Q: Which surface does the binder cover? It is a nanobody against a Bacillaceae histidine kinase, both numbered sequentially along the chains shown.

Target: MANIDQIREWKQTVYPVLASKVEEFHLIGYDTATIEEVWECLIAKLERKKEVYKLHQLVAAIFNLSVNEYMNWLTISAYTGPNSLESNILLGSEEEK

Starting nanobody: EVQLVESGGGLVQAGGSLRLSCAASGFTIDNSIAYWYRQAPGKEREWVAAINDEGNTRYADSVKGRFTISRDNSKNTVYLQMNSLKPEDTAVYYCNVIVIVSDERLDSYWGQGTQVTVSS

Predicted structure:
Amino acid sequence: MANIDQIREWKQTVYPVLASKVEEFHLIGYDTATIEEVWECLIAKLERKKEVYKLHQLVAAIFNLSVNEYMNWLTISAYTGPNSLESNILLGSEEEK
Amino acid sequence: EVQLVESGGGLVQAGGSLRLSCAASGFTIDNSIAYWYRQAPGKEREWVAAINDEGNTRYADSVKGRFTISRDNSKNTVYLQMNSLKPEDTAVYYCNVIVIVSDERLDSYWGQGTQVTVSS
Repeated sequence: MANIDQIREWKQTVYPVLASKVEEFHLIGYDTATIEEVWECLIAKLERKKEVYKLHQLVAAIFNLSVNEYMNWLTISAYTGPNSLESNILLGSEEEK
Repeated sequence: EVQLVESGGGLVQAGGSLRLSCAASGFTIDNSIAYWYRQAPGKEREWVAAINDEGNTRYADSVKGRFTISRDNSKNTVYLQMNSLKPEDTAVYYCNVIVIVSDERLDSYWGQGTQVTVSS
């Protein structure tokens, strides 16, 4: 059983599954996707759920991560990342076209 | 001994079919994700397909609708059915199986590859 801090320590443990997911995203047009970005996208998703995970559940979450979830995370990260001037203000309503 | 062995490759005419097998011994594939990759001469290895322990699948766009990954846990084997083969499918095909062996460890196994040659 692992909380989010333990899950961060599992990055190297699940690295082969992450690498495969990144290769999947490259083949559907996201050539610039990186292991770091996919990992942080996954972590952000799991943090919001505030659940305790086992390793097999983490592996399943990586396998099931969709390109739509990744695209949405990229958009939010562009507004709220380290280089954003007004990160919290840009997270308005959840309406999306 | 621990082994992952691909078979079923060969020479086939364009439009034909082949079924690749990836047989595991020395470990079970029950709690695993299985992948097929391929590598054409002079190119980097390319992800082709994946199947998880629940039978959910993913495919590269270039093979979707033509290739089917499947697994038979009772035979400890993963398959790739390849239909409507094209010369661009020519490559060495590799099986990779990643097994969840405990709450803290994955093991990753690779086969040696099987050659698929599709003639025009």

A: A mostly helical face, with a hydrophobic patch around target Val17, Val59 and Phe63, and a more polar stretch at Ser20, Glu23 and Glu24. All structures and binding outcomes here are computed, not measured.

Q: The starting nanobody is the baseline. Its Asn52 touches target Phe63, Ile98 meets target Pro16 and Val17, and Glu104 and Arg105 are peripheral. In brief, what is predicted for Asn52Asp/Ile98Leu/Glu104Asp/Arg105Ile?

A: A steep decline. Asp52 and Leu98 keep their partners, but contacts elsewhere with target Val14 and Val17 go. Charge beside Phe63 may be costly.

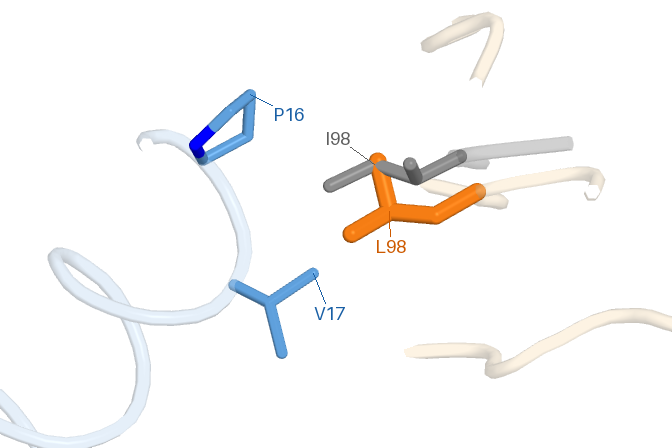
Ile98Leu beside target Pro16 and Val17, with the old side chain gray, the new orange and the target blue. Dashes in these pictures mark polar contacts in a single prediction; the text goes by what most predictions agree on, which may be fewer bonds.

Q: Does Asn52Val/Ile98Lys, at those same contacts, improve predicted binding?

A: No, it falls sharply. Lys98 hydrogen-bonds to target Ser20, but binder Leu106 loses target Thr13, Val14 and Val59. Lysine's charge probably suits this hydrophobic area poorly.

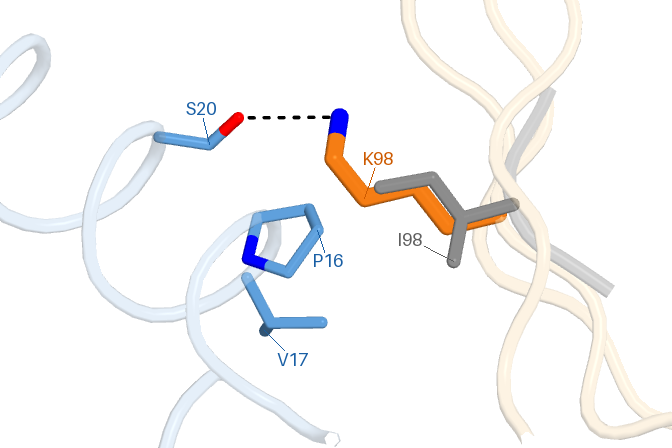
Ile98Lys with target Pro16, Val17 and Ser20.

Q: Binder Tyr35 rests on target Ser20, and Asn56 grazes target Phe63 and Asn64. What's the verdict on Tyr35Arg/Asn56Gln?

A: Unfavourable, with much weaker predicted binding. The binder cannot be placed reliably, so contacts offer no explanation.

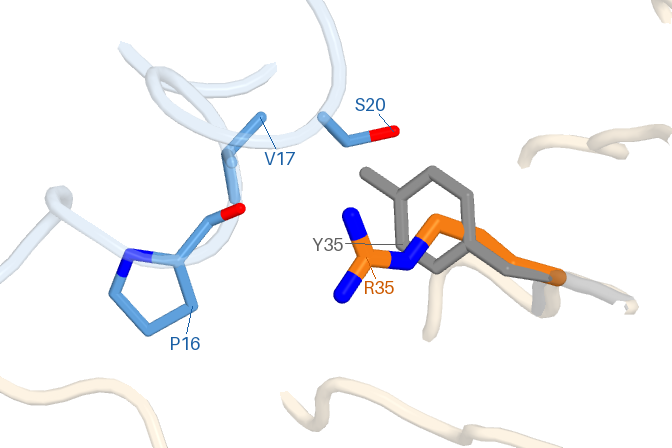
Tyr35Arg overlaid on the earlier pose, with target Pro16, Val17 and Ser20.

Q: Besides Tyr35 on target Ser20, binder Ala50 meets target Phe63, while Ile51 and Ser102 are marginal. True or false: Tyr35Trp/Ala50Ser/Ile51Val/Ser102Asp weakens predicted binding.

A: True. Trp35 and Ser50 keep their partners and binder Asp103 gains backbone hydrogen bonds, but Ile33 loses target Val17. Extra bulk at 35 or polarity at 50 may be responsible.

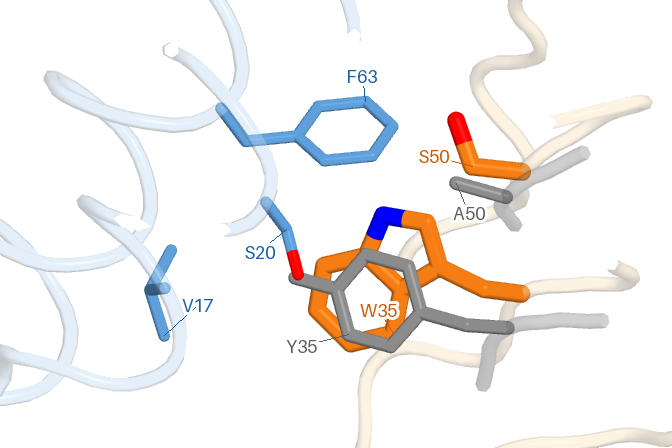
Tyr35Trp and Ala50Ser with target Val17, Ser20 and Phe63.

Q: Binder Ile33 touches target Val17, Val59 and Phe63, Asn52 only Phe63, and Asp103 skims target Trp10 and Leu55. Does Ile33Val/Asn52Met/Asp103Glu help or hurt?

A: It is predicted to help, and becomes the baseline. Val33 keeps only Phe63, but Met52 spreads across target His56, Val59, Ala60 and Phe63, and Glu103 hydrogen-bonds to the Leu55 backbone. Both longer side chains plausibly contribute through their reach.

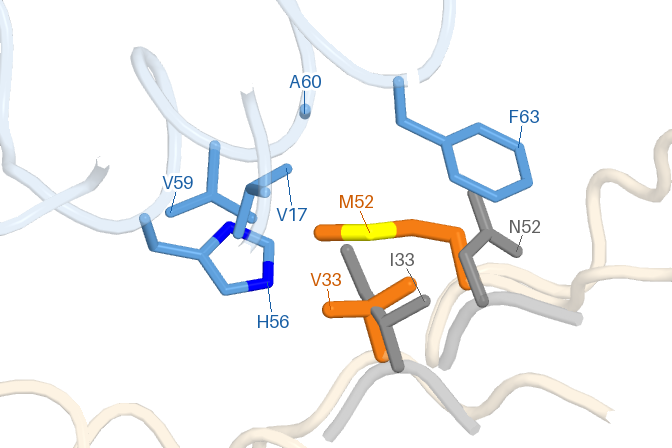
Ile33Val and Asn52Met with target Val17, His56, Val59, Ala60 and Phe63.

Q: Tyr35Thr/Ile98Trp/Ile100Phe/Leu106Trp alters the Ser20 contact and the CDR3 residues covering target Thr13, Val14, Pro16, Val17, Leu55, His56 and Val59. In short, the prediction?

A: A large decline, with no dependable pose. So many big rings together may overcrowd the loop.

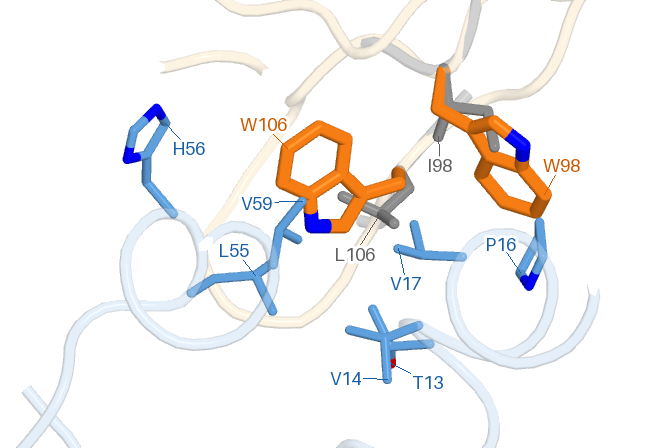
Leu106Trp and Ile98Trp overlaid on the earlier pose, with target Val14, Pro16, Val17 and Val59.

Q: Binder Tyr35 lies against target Ser20, and Glu104 brushes target Thr13 and Leu55. Is Tyr35Phe/Glu104Lys expected to bind better?

A: No, far worse. The contacts look unchanged and don't explain it. Either the missing hydroxyl or the reversed charge could matter.

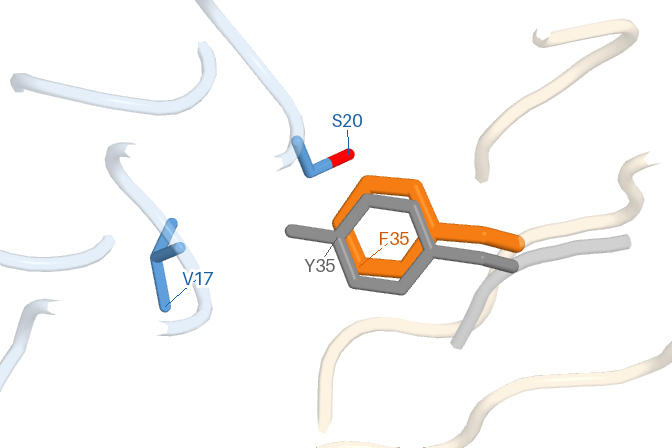
Tyr35Phe with target Val17 and Ser20.

Q: Binder Thr57 only skims target Phe63, and Ser108 has no stable partner. Your verdict on Thr57Trp/Ser108Asn?

A: Favourable: predicted binding improves, and both changes join the baseline. Asn108 reaches target Pro16, Trp57 makes no lasting contact, and Met52 loses target Val59. The added edge contact may help, though an indirect effect of Trp57 is possible.

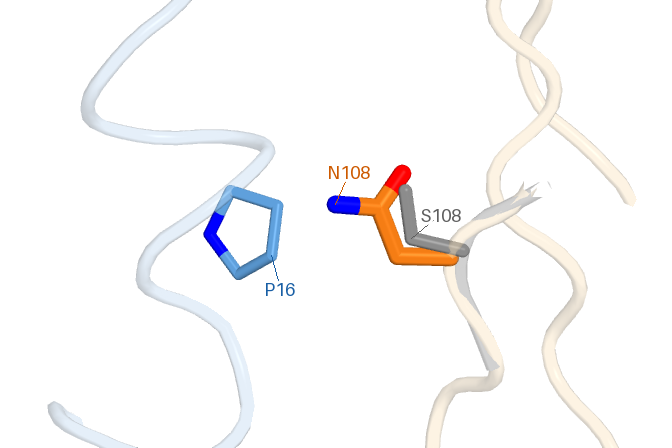
Ser108Asn with target Pro16.

Q: Binder Met52 now covers target Ala60 and Phe63, and Ile98 target Pro16 and Val17. True or false: Met52Asp/Ile98Leu is predicted to bind less well.

A: True, much less well. Leu98 keeps its partners, but Asp52 retains only Phe63. Hydrogen bonds from binder Tyr37 to target Ser20 and binder Asn56 to target Asn64 disappear. A short carboxylate probably cannot replace methionine's hydrophobic cover.

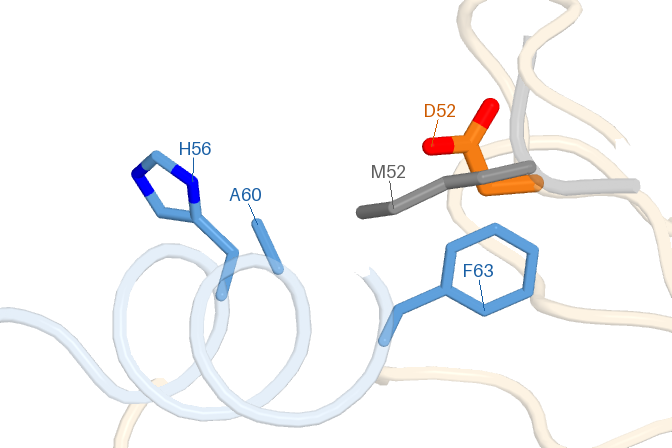
Met52Asp with target His56, Ala60 and Phe63.

Q: Binder Val33 and Met52 share target Phe63, and Leu106 touches target Thr13, Val14, Leu55 and Val59. Does Val33Ile/Met52Glu/Leu106His help or hurt?

A: It hurts predicted binding badly. The binder sits differently: Ile33 moves to target Leu55, Glu52 to His56 and Val59, and His106 hydrogen-bonds to Trp10 and Thr13. Those bonds seemingly cannot make up for leaving Phe63.

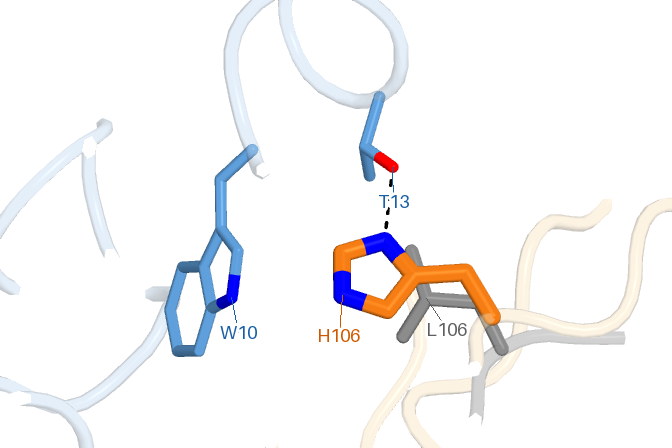
Leu106His with target Trp10 and Thr13, the old binder overlaid on the new pose.

Q: Tyr35 meets target Ser20, Ile100 meets target His56 and Val59, and Ser102 is at the rim. Briefly, the forecast for Tyr35Lys/Ile100Leu/Ser102Met?

A: A severe decline. Lys35 hydrogen-bonds to Ser20 while binder Tyr37 loses that bond, Leu100 trades target Val59 for Leu55, and Met102 finds no regular partner. Losing the tyrosine ring may be part of the cost.

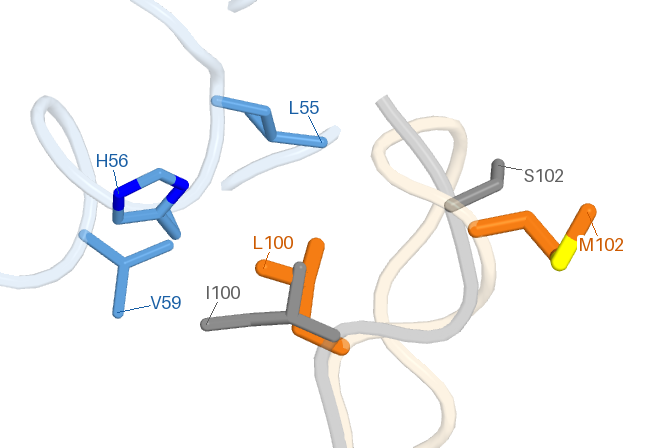
Ile100Leu and Ser102Met with target Leu55, His56 and Val59.

Q: With Tyr35 on target Ser20 and Ser102 grazing target Leu55, does Tyr35Ile/Ser102Tyr raise predicted binding?

A: No, it drops a long way. Both keep their partners, but binder Arg58 loses its packing with target Glu24 and its hydrogen bond to the Phe63 backbone. Tyrosine at 35 may help seat the neighbouring residues.

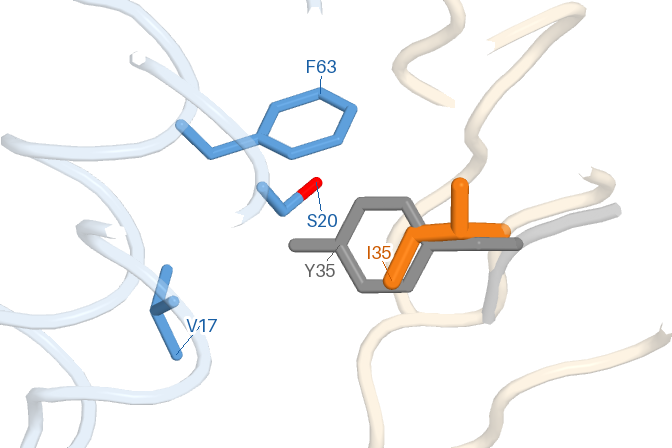
Tyr35Ile with target Val17, Ser20 and Phe63.

Q: Binder Val33 and Asn56 touch target Phe63, Asn56 hydrogen-bonds to target Asn64, and Glu103 to the target's Leu55 backbone. The verdict on Val33Leu/Asn56Phe/Glu103Tyr?

A: Unfavourable, with weaker predicted binding. Leu33 adds target Val17 and Val59, but both new rings make only glancing contact. The lost hydrogen bonds probably outweigh the extra packing.

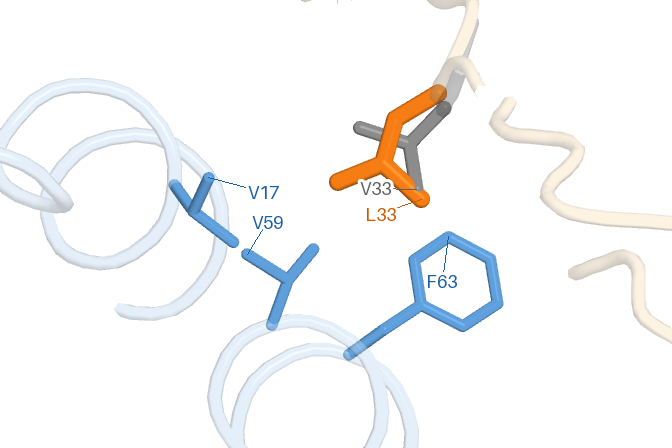
Val33Leu with target Val17, Val59 and Phe63.

Q: Tyr35Thr/Met52Ala/Ile98Asp replaces residues covering target Ser20, Ala60, Phe63, Pro16 and Val17. True or false: predicted binding falls.

A: True, and steeply. No trustworthy pose emerges. Smaller side chains and a new charge probably leave the hydrophobic patch poorly covered.

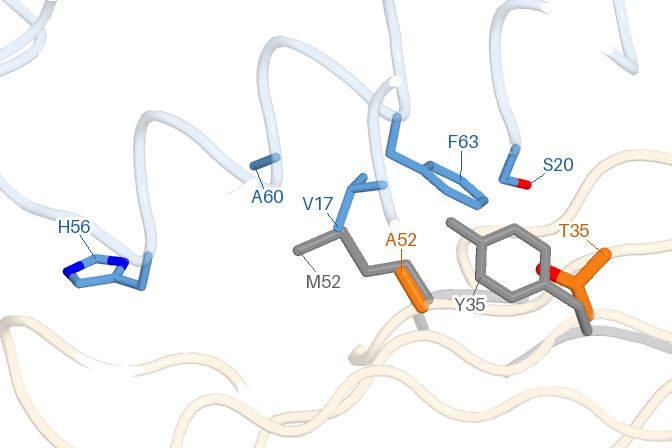
Met52Ala and Tyr35Thr with target Val17, Ser20, Ala60 and Phe63.

Q: Binder Ile98 touches target Pro16 and Val17, and Leu106 target Thr13, Val14, Leu55 and Val59. Thr28 and Ser102 make little or no contact. Does Thr28Ser/Ile98Phe/Ser102Arg/Leu106Ser help or hurt?

A: It helps in the prediction, and becomes the baseline. Phe98 adds Val14 and Val59, while Ser106 hydrogen-bonds to the Thr13 backbone. Binder Glu103 gains a backbone bond to target His56, and Ser28 and Arg102 stay clear. The ring seems to take over leucine's packing, with serine making room, though neither change is tested alone.

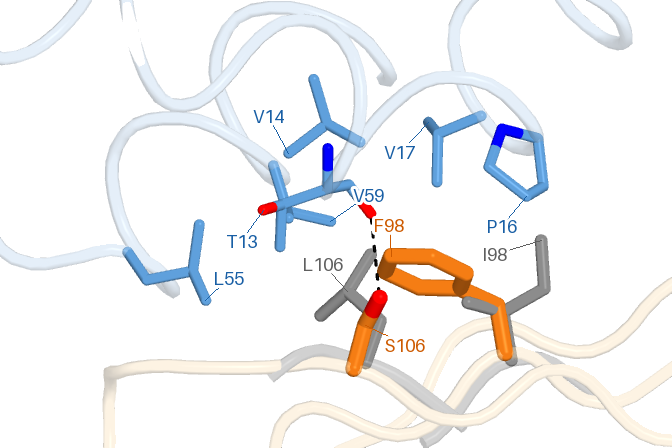
Ile98Phe and Leu106Ser with target Thr13, Val14, Pro16, Val17 and Val59.

Q: Met52 and Phe98 cover the hydrophobic patch, Glu103 bonds to the target backbone, and Asn108 touches target Pro16. The prediction for Met52Phe/Phe98Val/Glu103Asp/Asn108Asp?

A: A heavy decline. Phe52 adds target His56, but Val98 gives up target Val14 and Val59, and both aspartates lose contact. Shorter side chains at 98 and 103 probably cannot reach far enough.

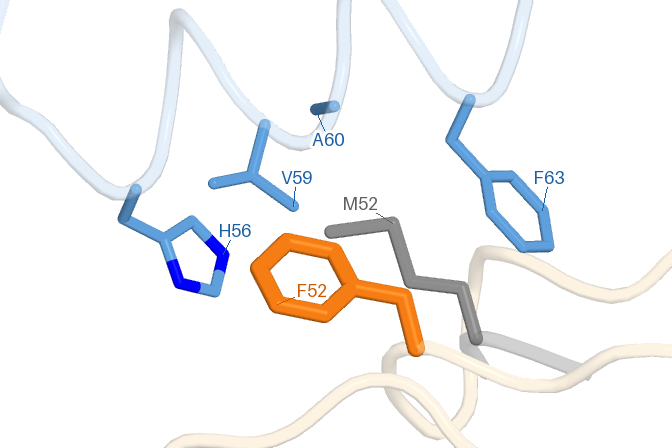
Met52Phe with target His56, Val59, Ala60 and Phe63.

Q: Met52 and Asn56 flank target Phe63, Phe98 spans target Val14, Pro16, Val17 and Val59, and Arg105 is peripheral. Does Met52Asp/Asn56Val/Phe98Leu/Arg105Gly improve predicted binding?

A: No, it is far weaker, and the binder's placement is uncertain. Removing hydrophobic cover and the hydrogen-bonding amide at 56 together is a plausible cause.

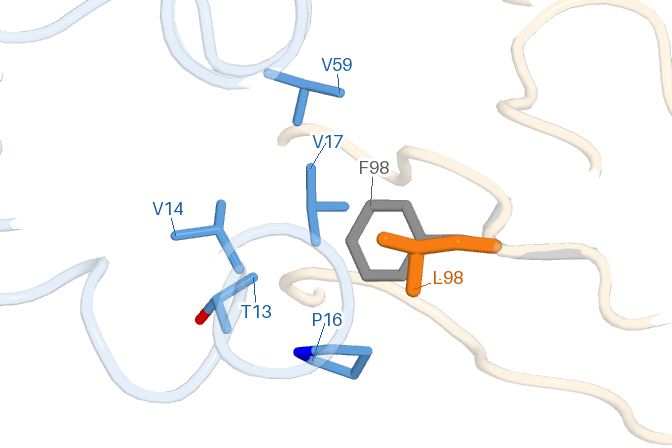
Phe98Leu overlaid on the earlier pose, with target Val14, Pro16, Val17 and Val59.

Q: Binder Trp57 brushes target Phe63, and Ser106 bonds to the target's Thr13 backbone. What's the verdict on Trp57Ala/Ser106His?

A: Strongly unfavourable for predicted binding. Ala57 has no lasting contact, and His106 touches Thr13 without the bond. Phe98 loses target Val59, and Glu103 its bond to target Leu55. Histidine may crowd the loop, though losing Trp57 could also count.

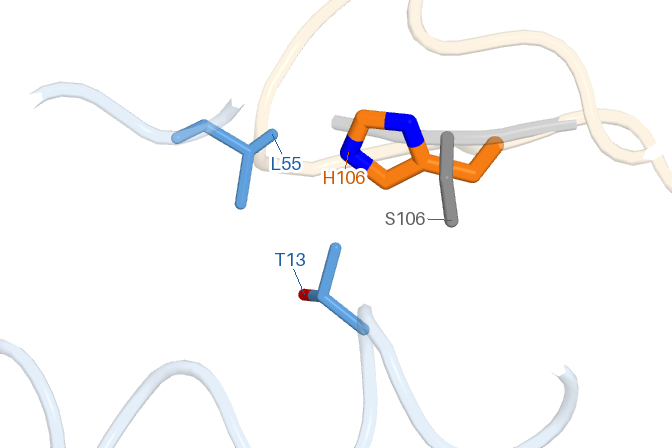
Ser106His with target Thr13 and Leu55.

Q: Phe98 lies on target Val14, Pro16, Val17 and Val59, with Ser106 bonded to target Thr13. True or false: Phe98Leu/Ser106Asn lowers predicted binding.

A: True, by a wide margin. No reliable pose is available to show why, but it fits the idea that the ring and the small serine work together.

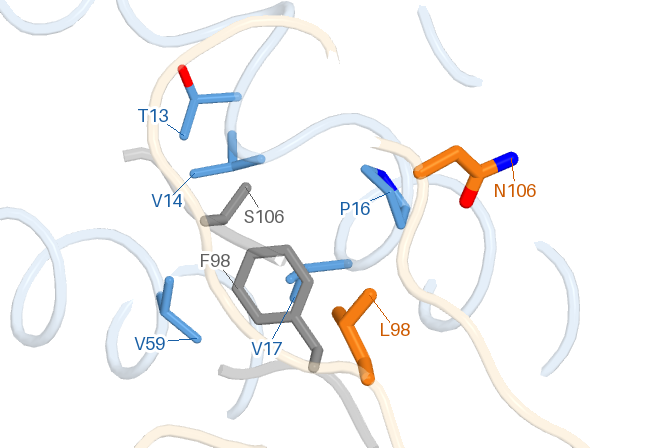
Phe98Leu and Ser106Asn with target Thr13, Val14, Pro16, Val17 and Val59.

Q: Which design is best overall?

A: The one carrying Thr28Ser/Ile33Val/Asn52Met/Thr57Trp/Ile98Phe/Ser102Arg/Asp103Glu/Leu106Ser/Ser108Asn. It is predicted to bind far better than the start, with a confidently modelled interface.

Its sequence: EVQLVESGGGLVQAGGSLRLSCAASGFSIDNSVAYWYRQAPGKEREWVAAIMDEGNWRYADSVKGRFTISRDNSKNTVYLQMNSLKPEDTAVYYCNVFVIVREERSDNYWGQGTQVTVSS

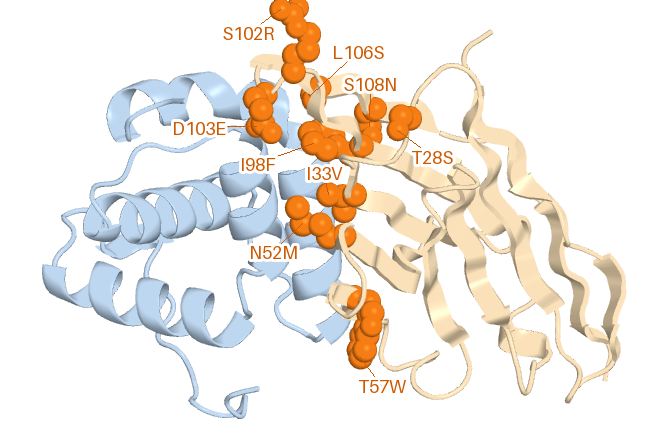
The final complex, target pale blue and binder pale orange, with side chains that differ from the start as orange spheres.

Q: What does this target want from a binder?

A: The predictions favour hydrophobic cover at the centre: flexible Met52 over target Val59, Ala60 and Phe63, aromatic Phe98 over Val14, Pro16 and Val17, and Ile100 against Leu55, His56 and Val59.

Around that, they favour polar side chains of suitable length. Binder Glu103 and the small Ser106 bond to target backbone, Asn56 bonds to target Asn64, and Asn108 touches target Pro16. Binder Tyr35, Tyr37 and Trp47 surround target Ser20, while Arg45 and Arg58 form salt bridges with target Glu23 and Glu24.

They disfavour charge at 52 or 98, a large ring at 106, shrinking Phe98, and every tested replacement of Tyr35. Since the changes all come in groups, these preferences are inferences.